Antibody Fv design against a putative LytTR family DNA-binding protein from Flavihumibacter petaseus

Target (residues written without a prefix): MENETIMQIDQIWVRKRGSLIPVPVMAIQYISVVNQHCMIHAGEFTLQVRYNLGTLQEWLPNDVFFRVHRKYVVNAKFVTTLRRNSVNIGEMQFPLSRANRRRLFEVLSQNRIGRRRRKASKPGLGA

Starting Fv (heavy chain H: and light chain L:, each numbered sequentially): VH: EVQLQESGPSLVKPSQTLSLTCSVTGDSIEKGSWSWIRKFPGNKLEYMGYIAYNDYTYYHPSLKSRISITRDTSKNQYYLQLNSVTTEDTATYYCASSGLSVWGAGTTVTVSS VL: DIVLTQSPATLSVTPGDSVSLSCRASQSVDSNLHWYQQKSHESPRLLIKYASQRASGIPSRFSGSGSGTDFTLSINSVETEDFGMYFCQQNDEELLTFGGGTKLEIK

In silico complex, binder last:
Amino acid sequence: MENETIMQIDQIWVRKRGSLIPVPVMAIQYISVVNQHCMIHAGEFTLQVRYNLGTLQEWLPNDVFFRVHRKYVVNAKFVTTLRRNSVNIGEMQFPLSRANRRRLFEVLSQNRIGRRRRKASKPGLGA
Amino acid sequence: EVQLQESGPSLVKPSQTLSLTCSVTGDSIEKGSWSWIRKFPGNKLEYMGYIAYNDYTYYHPSLKSRISITRDTSKNQYYLQLNSVTTEDTATYYCASSGLSVWGAGTTVTVSS
Amino acid sequence: DIVLTQSPATLSVTPGDSVSLSCRASQSVDSNLHWYQQKSHESPRLLIKYASQRASGIPSRFSGSGSGTDFTLSINSVETEDFGMYFCQQNDEELLTFGGGTKLEIK
């Protein structure tokens, strides 16, 4: 399990068809598991990759990207509607447990996504 | 529901800057990503770029030296600026919502002396 | 750049005919291929997303198939309102590209 400090260069690198492909972190809307691979929905493009969801989640800022279901990670900045048992990014609806809802609700209702990651205790890192 | 409308000049002289506004209603541009696309005479479509949350931008490589996409969330508008235009920039310009799912009506811009 | 090649460039048909429009990508785009219709004096309308999923409000006579490099838009029993331009578009990378289009016209 790799827990290296994330460089604040605004992208991650994923392997696809033998190549390393850069994915801009700020463009990622959500990540889903479909069949036996992950789909990264980044900005206007979609990338199918062979990583498990937990691995991809570890590469992303945890105060912005939330695991809402065993098959879904969402970027809170792209959430359009929060419901009792689901969350939306535009037309996409994702199942949401009560436990995950509470944390996401607090972040969204305070409009403070990213402020909890300011560099108070880790110089050189930022959101 | 979601509606987009382009506005700006219909005629621009060569070497000038083309500036367009996309006004969005029925959704907030504070979230999602917001694109500009143009259609040349002859029906060729070209994706120009987008702006997303935190003002992340992507630009077509051939336009990168002269394009700018910006937004004003208080007005729910986003903008296209294309510097140093030539007659080859004559096109119909569209704005579009995330996933290119809803397009504006388009505005035709002619670059002519 | 991922180049999308559409064929034929023009397809002349009689209403009631069934037709297939082809889009070929210069490299695999998995299922990240979408279809748009544009009628005269209108903006593009999303028909099919992700190769085979009809967009909201699109009649069932439109269907899409394919993956990788070869994609097909099928229109069963063409109606008079279906005449116009059809474009494919890929989003397998950040530089989105469109095909050159197929004009569907009345014979």

All structures and binding changes here are computed predictions, not measurements.

Step 1. The changes are H:G32→Y, H:S33→A, H:Y50→E and H:Y56→Q. H:G32 grazes target F78, H:S33 hydrogen-bonds to E44, H:Y50 lies against G43 and E44, and H:Y56 covers P24 and A27. The set is predicted to weaken binding greatly, and no reliable pose emerges. Losing aromatic packing and a hydrogen bond while placing an acid beside E44 could all contribute.

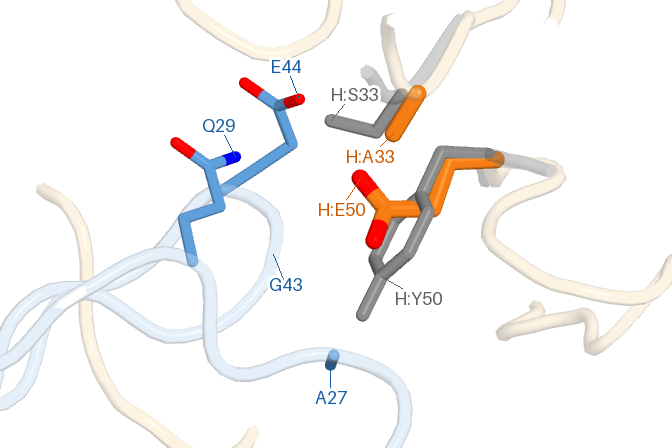
H:Y50→E and H:S33→A, overlaid on the earlier pose near A27, Q29, G43 and E44, with old side chains gray, new ones orange and target residues blue. Dashes in these pictures mark polar contacts in a single prediction; the discussion ignores those that don't recur across predictions.

Step 2. H:A52→L enlarges a CDR-H2 residue with no steady target contact, and L:D92→S removes a CDR-L3 acid that pairs with K16 and R17. The pair comes out far ahead in the prediction and becomes the working design. H:L52 packs against A27 and G43, H:N54 gains a hydrogen bond to the M26 backbone, and L:S92 only brushes F45, T46 and L47. Leucine plausibly fills empty space while L:D30 still serves the basic residues, though neither change is tested alone.

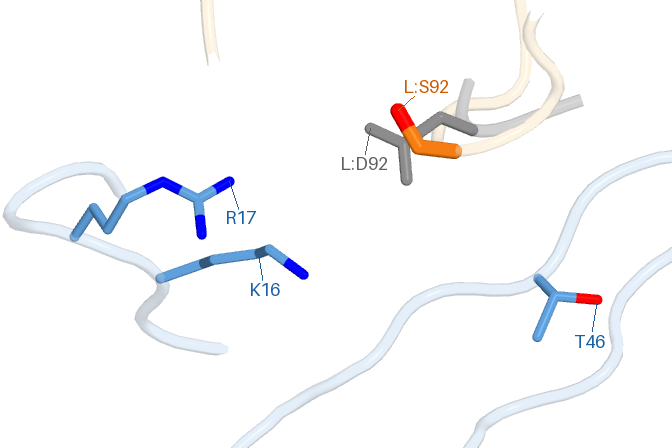
L:D92→S with target K16, R17 and T46.

Step 3. H:K31→E, H:L52→I and H:S97→E alter residues that respectively rest on T80, pack against A27 and G43, and skim E44. Together they are predicted to destabilize the complex severely. With no dependable pose the cause is uncertain, but H:E97 would bring negative charge close to E44.

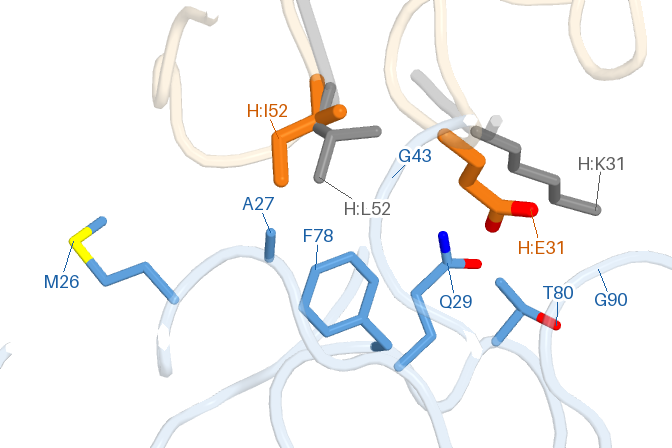
H:L52→I and H:K31→E on the earlier pose, near A27, G43, F78 and T80.

Step 4. H:L52→G removes the side chain lying on A27 and G43. L:D30→Y replaces a CDR-L1 acid that forms salt bridges with K16 and R17 and touches Q48. The variant falls far behind in the prediction and cannot be placed with confidence. It probably gives up both nonpolar packing and charge pairing.

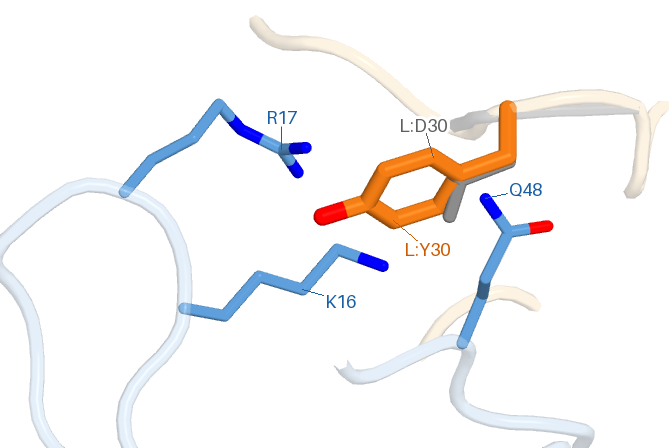
L:D30→Y on the earlier pose, with K16, R17 and Q48.

Step 5. This step combines H:S35→R, H:Y50→F and L:E94→Y. H:S35 lightly touches E44, H:Y50 packs against G43 and E44, and L:E94 rests on F45. Binding is predicted to weaken sharply, with no trustworthy pose. Arginine could in principle pair with E44, but it may be too long for a position that serine occupies.

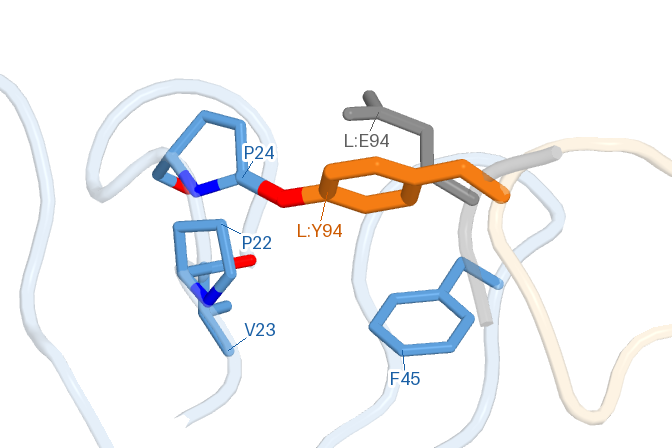
L:E94→Y with target P22, V23, P24 and F45.

Step 6. The changes are H:L52→T, H:Y53→S, L:Y50→H and L:S92→P. H:L52 sits on A27 and G43 and H:Y53 on F78, while L:Y50 grazes T46 and L:S92 grazes F45 through L47. A large destabilization of the complex is predicted. H:T52 and H:S53 both touch F78, but position 52 no longer packs on A27 and G43. L:H50 has no steady contact, and L:P92 stays peripheral. L:E94 and L:L96 lose F45 and E44, which heavy-chain tyrosines pick up. The smaller, polar CDR-H2 residues may seat the Fv less well.

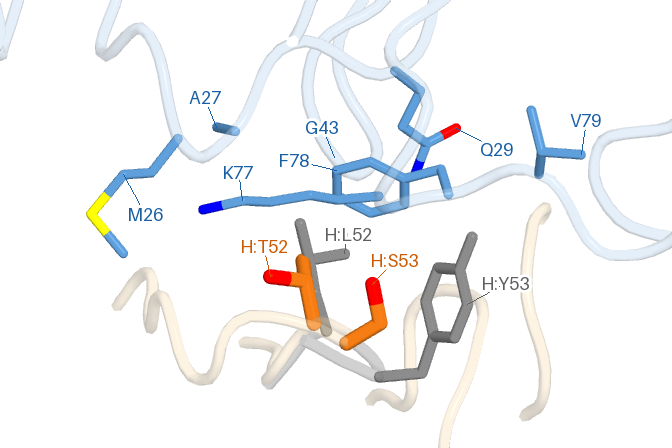
H:L52→T and H:Y53→S near M26, A27, G43 and F78.

Step 7. H:L52→M and H:N54→G come with L:D30→E and L:S92→N. Beforehand, H:L52 contacts A27 and G43, H:N54 bonds to the M26 backbone, L:D30 pairs with K16 and R17, and L:S92 lightly touches F45 through L47. The combination comes out behind in the prediction. Methionine additionally reaches Q29 and F78, H:K31 moves from T80 to K77, F78 and V79, and L:N92 remains marginal. H:G54 loses the hydrogen bond, and L:E30 pairs with K16 but not R17 here. These polar losses may outweigh the wider packing.

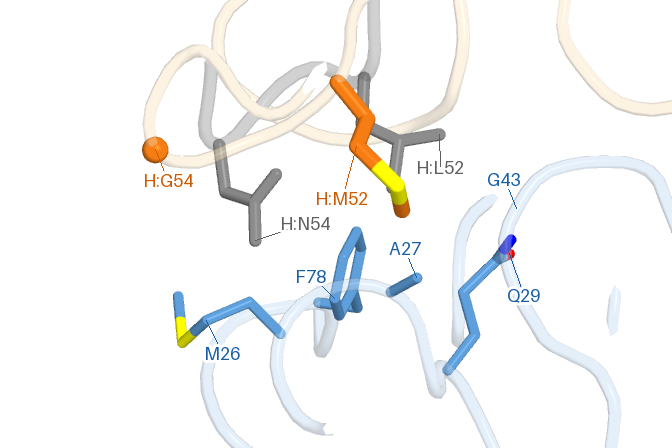
H:L52→M and H:N54→G near M26, A27, Q29, G43 and F78.

Step 8. H:Y50→W and H:L52→F enlarge the residues lying over G43 and E44 and over A27 and G43, respectively. This is predicted to weaken binding. H:W50 keeps the same partners, and H:F52 spreads onto M26, Q29 and F78. However, H:K31 leaves T80, H:Y56 leaves A27, and L:D30 loses its salt bridge to R17. The larger rings seem to add local contact at the expense of the fit elsewhere.

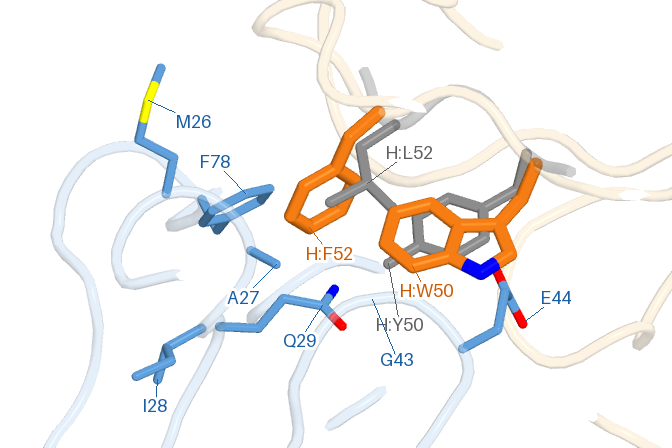
H:L52→F and H:Y50→W near M26, A27, Q29, G43, E44 and F78.

Step 9. H:S35→R, L:D30→W and L:E94→M replace the serine at the edge of E44, the acid paired with K16 and R17, and the glutamate on F45. The prediction puts this variant far behind, without a credible pose. It shares the arginine with step 5 and an aromatic at L:30 with step 4, so crowding and lost charge pairing are both suspects.

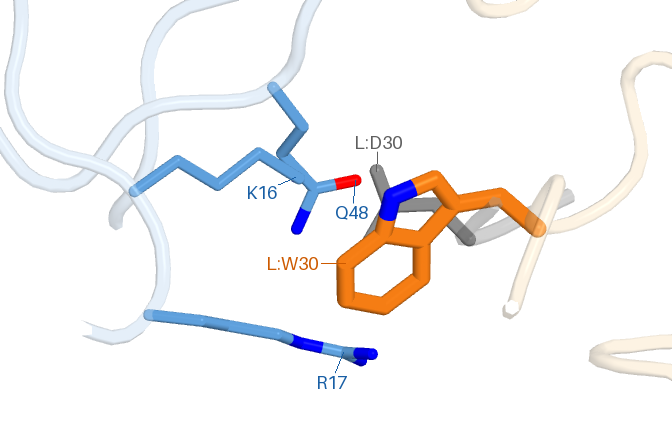
L:D30→W with target K16, R17 and Q48.

Step 10. H:L52→I reshapes the side chain on A27 and G43, and H:L100→M changes a CDR-H3 residue that just reaches E44. Predicted binding is essentially unchanged, and the working design stays as it is. H:I52 keeps A27 and trades G43 for F78, H:M100 remains marginal, and H:K31 gains a hydrogen bond to the K77 backbone. Isoleucine appears acceptable, which points to the added acids as the likelier problem in step 3.

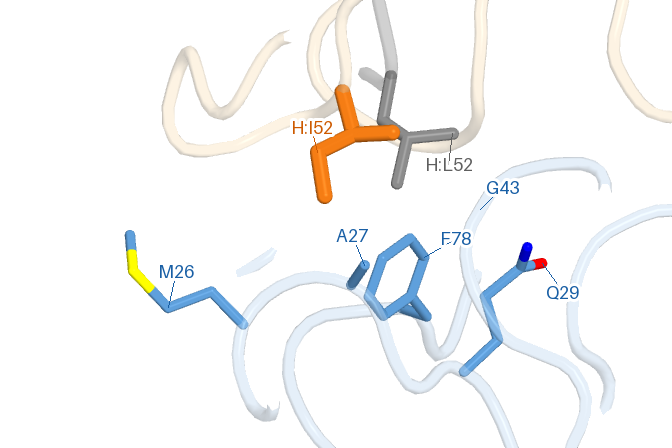
H:L52→I near M26, A27, Q29, G43 and F78.

Step 11. The changes are H:Y53→L, L:S28→P, L:S92→R and L:L96→D. H:Y53 packs against F78, L:S28 skims R17, L:S92 skims F45 through L47, and L:L96 lies on E44. They are predicted to destabilize the complex greatly, leaving its pose unresolved. Like charges offer a possible explanation, since L:D96 would face E44 and L:R92 would sit near K16 and R17.

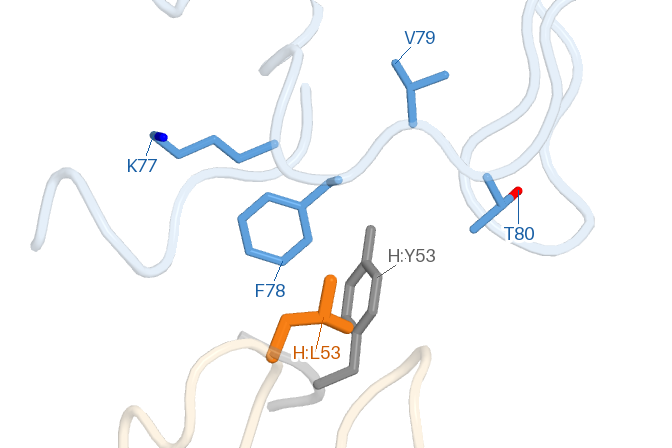
H:Y53→L on the earlier pose, with K77, F78, V79 and T80.

Step 12. H:L52→T and H:Y53→K alter the residues on A27, G43 and F78. L:S28→P and L:D30→L alter a light touch on R17 and the salt bridges to K16 and R17. The variant lands far behind in the prediction, and the pose shifts. H:K53 contacts K77 and F78, L:L30 packs against M39 and Q48, and L:K49 pairs with E91. Meanwhile H:T52 hardly reaches A27, L:P28 has no steady contact, H:K31 leaves T80, and L:N32 loses its bond to the T46 backbone. The new contacts apparently cannot replace the lost charge pairing and packing.

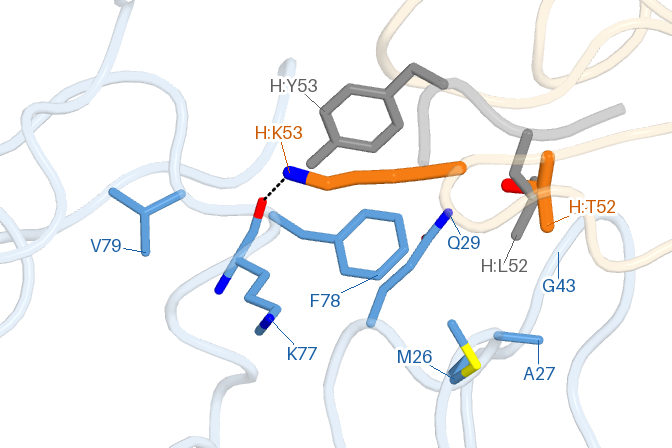
H:Y53→K and H:L52→T near A27, G43, K77 and F78.

Step 13. This step makes H:Y53→L, H:S101→K and L:D30→E. H:Y53 rests on F78, H:S101 in CDR-H3 has no steady partner, and L:D30 engages K16, R17 and Q48. The set is predicted to strengthen binding and is carried into the working design. H:K101 forms a salt bridge with E91, H:L53 packs against K77 and F78, and L:E30 keeps the aspartate's partners, although H:N54 loses its bond to M26. The added charge pair is a plausible source of the gain, but it is not isolated.

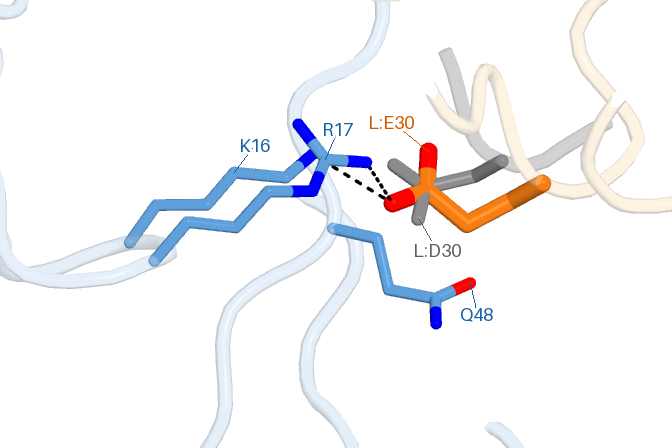
L:D30→E with target K16, R17 and Q48.

Step 14. H:L52→Y puts a ring in place of the leucine on A27 and G43, and L:L96→G removes the side chain lying against E44. Predicted binding weakens greatly, and no pose is well supported. Tyrosine may crowd its site, as phenylalanine seemed to in step 8, while glycine may leave a gap beside E44.

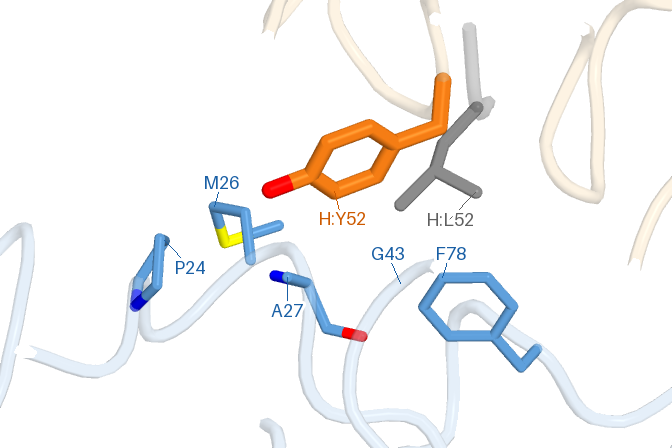
H:L52→Y near P24, M26, A27, G43 and F78.

Step 15. The changes are H:L52→V, H:S97→D and H:G99→D. H:L52 contacts A27 and G43, H:S97 grazes E44, and the H:G99 backbone hydrogen-bonds to E44. The complex is predicted to be strongly destabilized and has no reliable pose. The new aspartates probably repel E44, and a side chain at H:99 may also disturb the backbone bond.

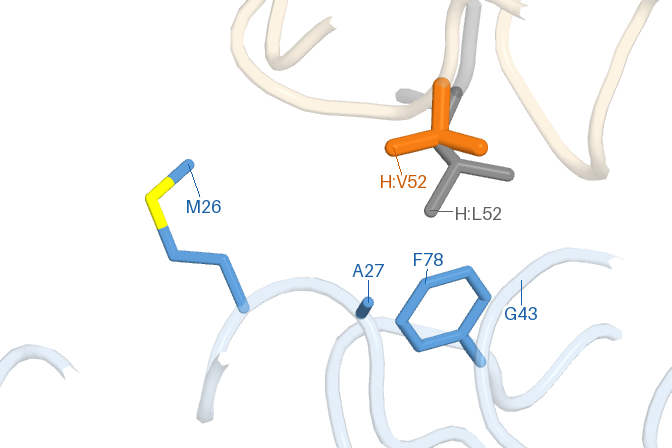
H:L52→V on the earlier pose, with M26, A27, G43 and F78.

Step 16. H:S98→Y enlarges a residue that just touches E44, and L:E94→K reverses the charge of the residue on F45. The pair comes out far behind in the prediction. The pose moves, with H:Y98 only brushing G43 and E44, and L:K94 leaving F45 for a faint contact with P24. Either bulk in CDR-H3 or the charge reversal could have displaced the Fv.

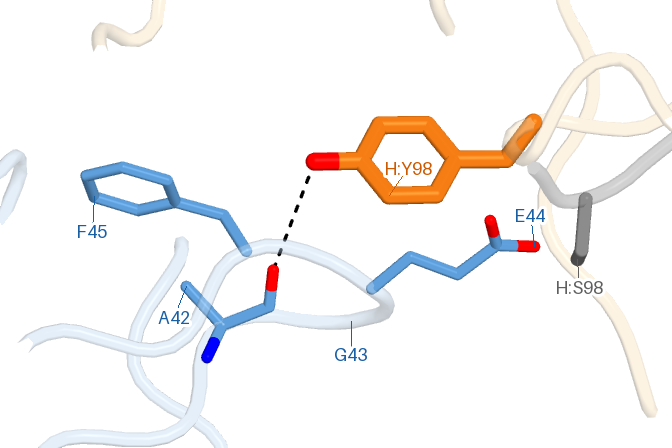
H:S98→Y near A42, G43, E44 and F45, with the old binder laid onto the new pose.

Step 17. H:E30→D and H:S35→N in CDR-H1 accompany H:L53→V and H:Y56→F in CDR-H2. H:E30 has no steady contact, H:S35 grazes E44, H:L53 lies on K77 and F78, and H:Y56 covers P24, M26 and A27. These changes are predicted to stabilize the complex and are kept. H:N35 hydrogen-bonds to E44 and packs against it, H:V53 retains F78, H:F56 keeps the tyrosine's partners, and H:D30 stays clear of the target. H:L52 also reaches F78, and H:N54 regains its bond to M26. Asparagine seems long enough to reach E44 without crowding, though the changes share the credit.

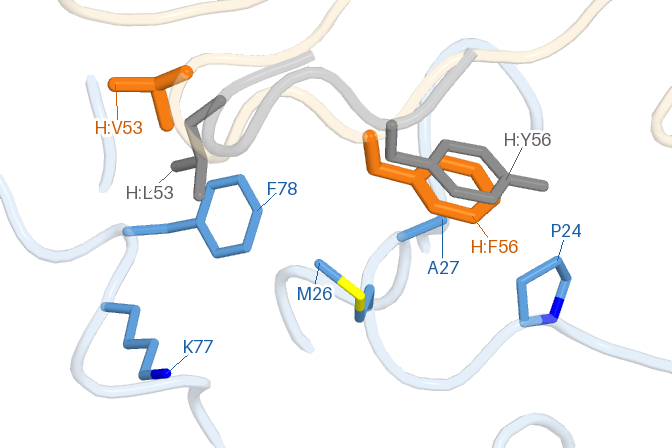
H:Y56→F and H:L53→V near P24, M26, A27, K77 and F78.

The design from step 17 is the best overall, with a confidently modelled interface and predicted binding far stronger than at the start. It carries H:E30→D, H:S35→N, H:A52→L, H:Y53→V, H:Y56→F, H:S101→K, L:D30→E and L:D92→S.

Final Fv: VH: EVQLQESGPSLVKPSQTLSLTCSVTGDSIDKGSWNWIRKFPGNKLEYMGYILVNDFTYYHPSLKSRISITRDTSKNQYYLQLNSVTTEDTATYYCASSGLKVWGAGTTVTVSS VL: DIVLTQSPATLSVTPGDSVSLSCRASQSVESNLHWYQQKSHESPRLLIKYASQRASGIPSRFSGSGSGTDFTLSINSVETEDFGMYFCQQNSEELLTFGGGTKLEIK

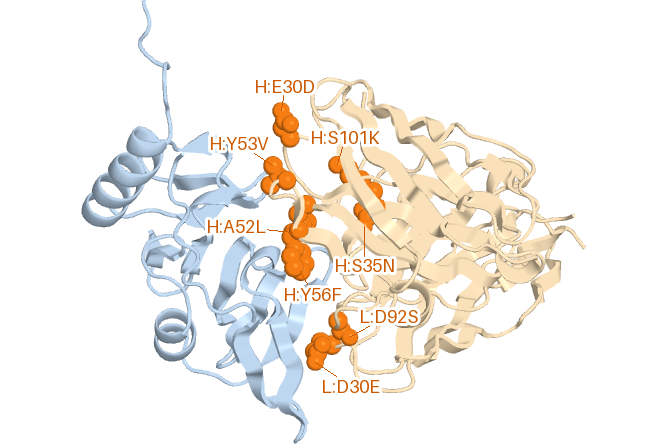
The final complex, with the target pale blue, the binder pale orange and side chains that differ from the start as orange spheres.

The predictions favor a binder that surrounds target E44 with compact, neutral hydrogen-bond partners: H:S33, H:N35 and the H:G99 backbone, with H:Y50 and L:L96 packed alongside. L:N91 and L:N32 bond to the target backbone at E44 and T46, and L:E94 rests on F45.

On the surface formed by P24, M26, A27, G43 and F78, they favor nonpolar side chains of suitable size: leucine or isoleucine at H:52, leucine or valine at H:53, and an aromatic at H:56. H:N54 adds a bond to the M26 backbone. Complementary charges complete the interface, with an acid at L:30 for K16 and R17 and a lysine at H:101 for E91. An acid at L:92 appears dispensable.

The predictions disfavor acids near E44 (H:50, H:97, H:99 and L:96), bulky additions at H:35 or H:98, glycine, threonine or rings at H:52, and loss of the charge at L:30. Because every step combines changes, these preferences are inferred from patterns and are not established position by position.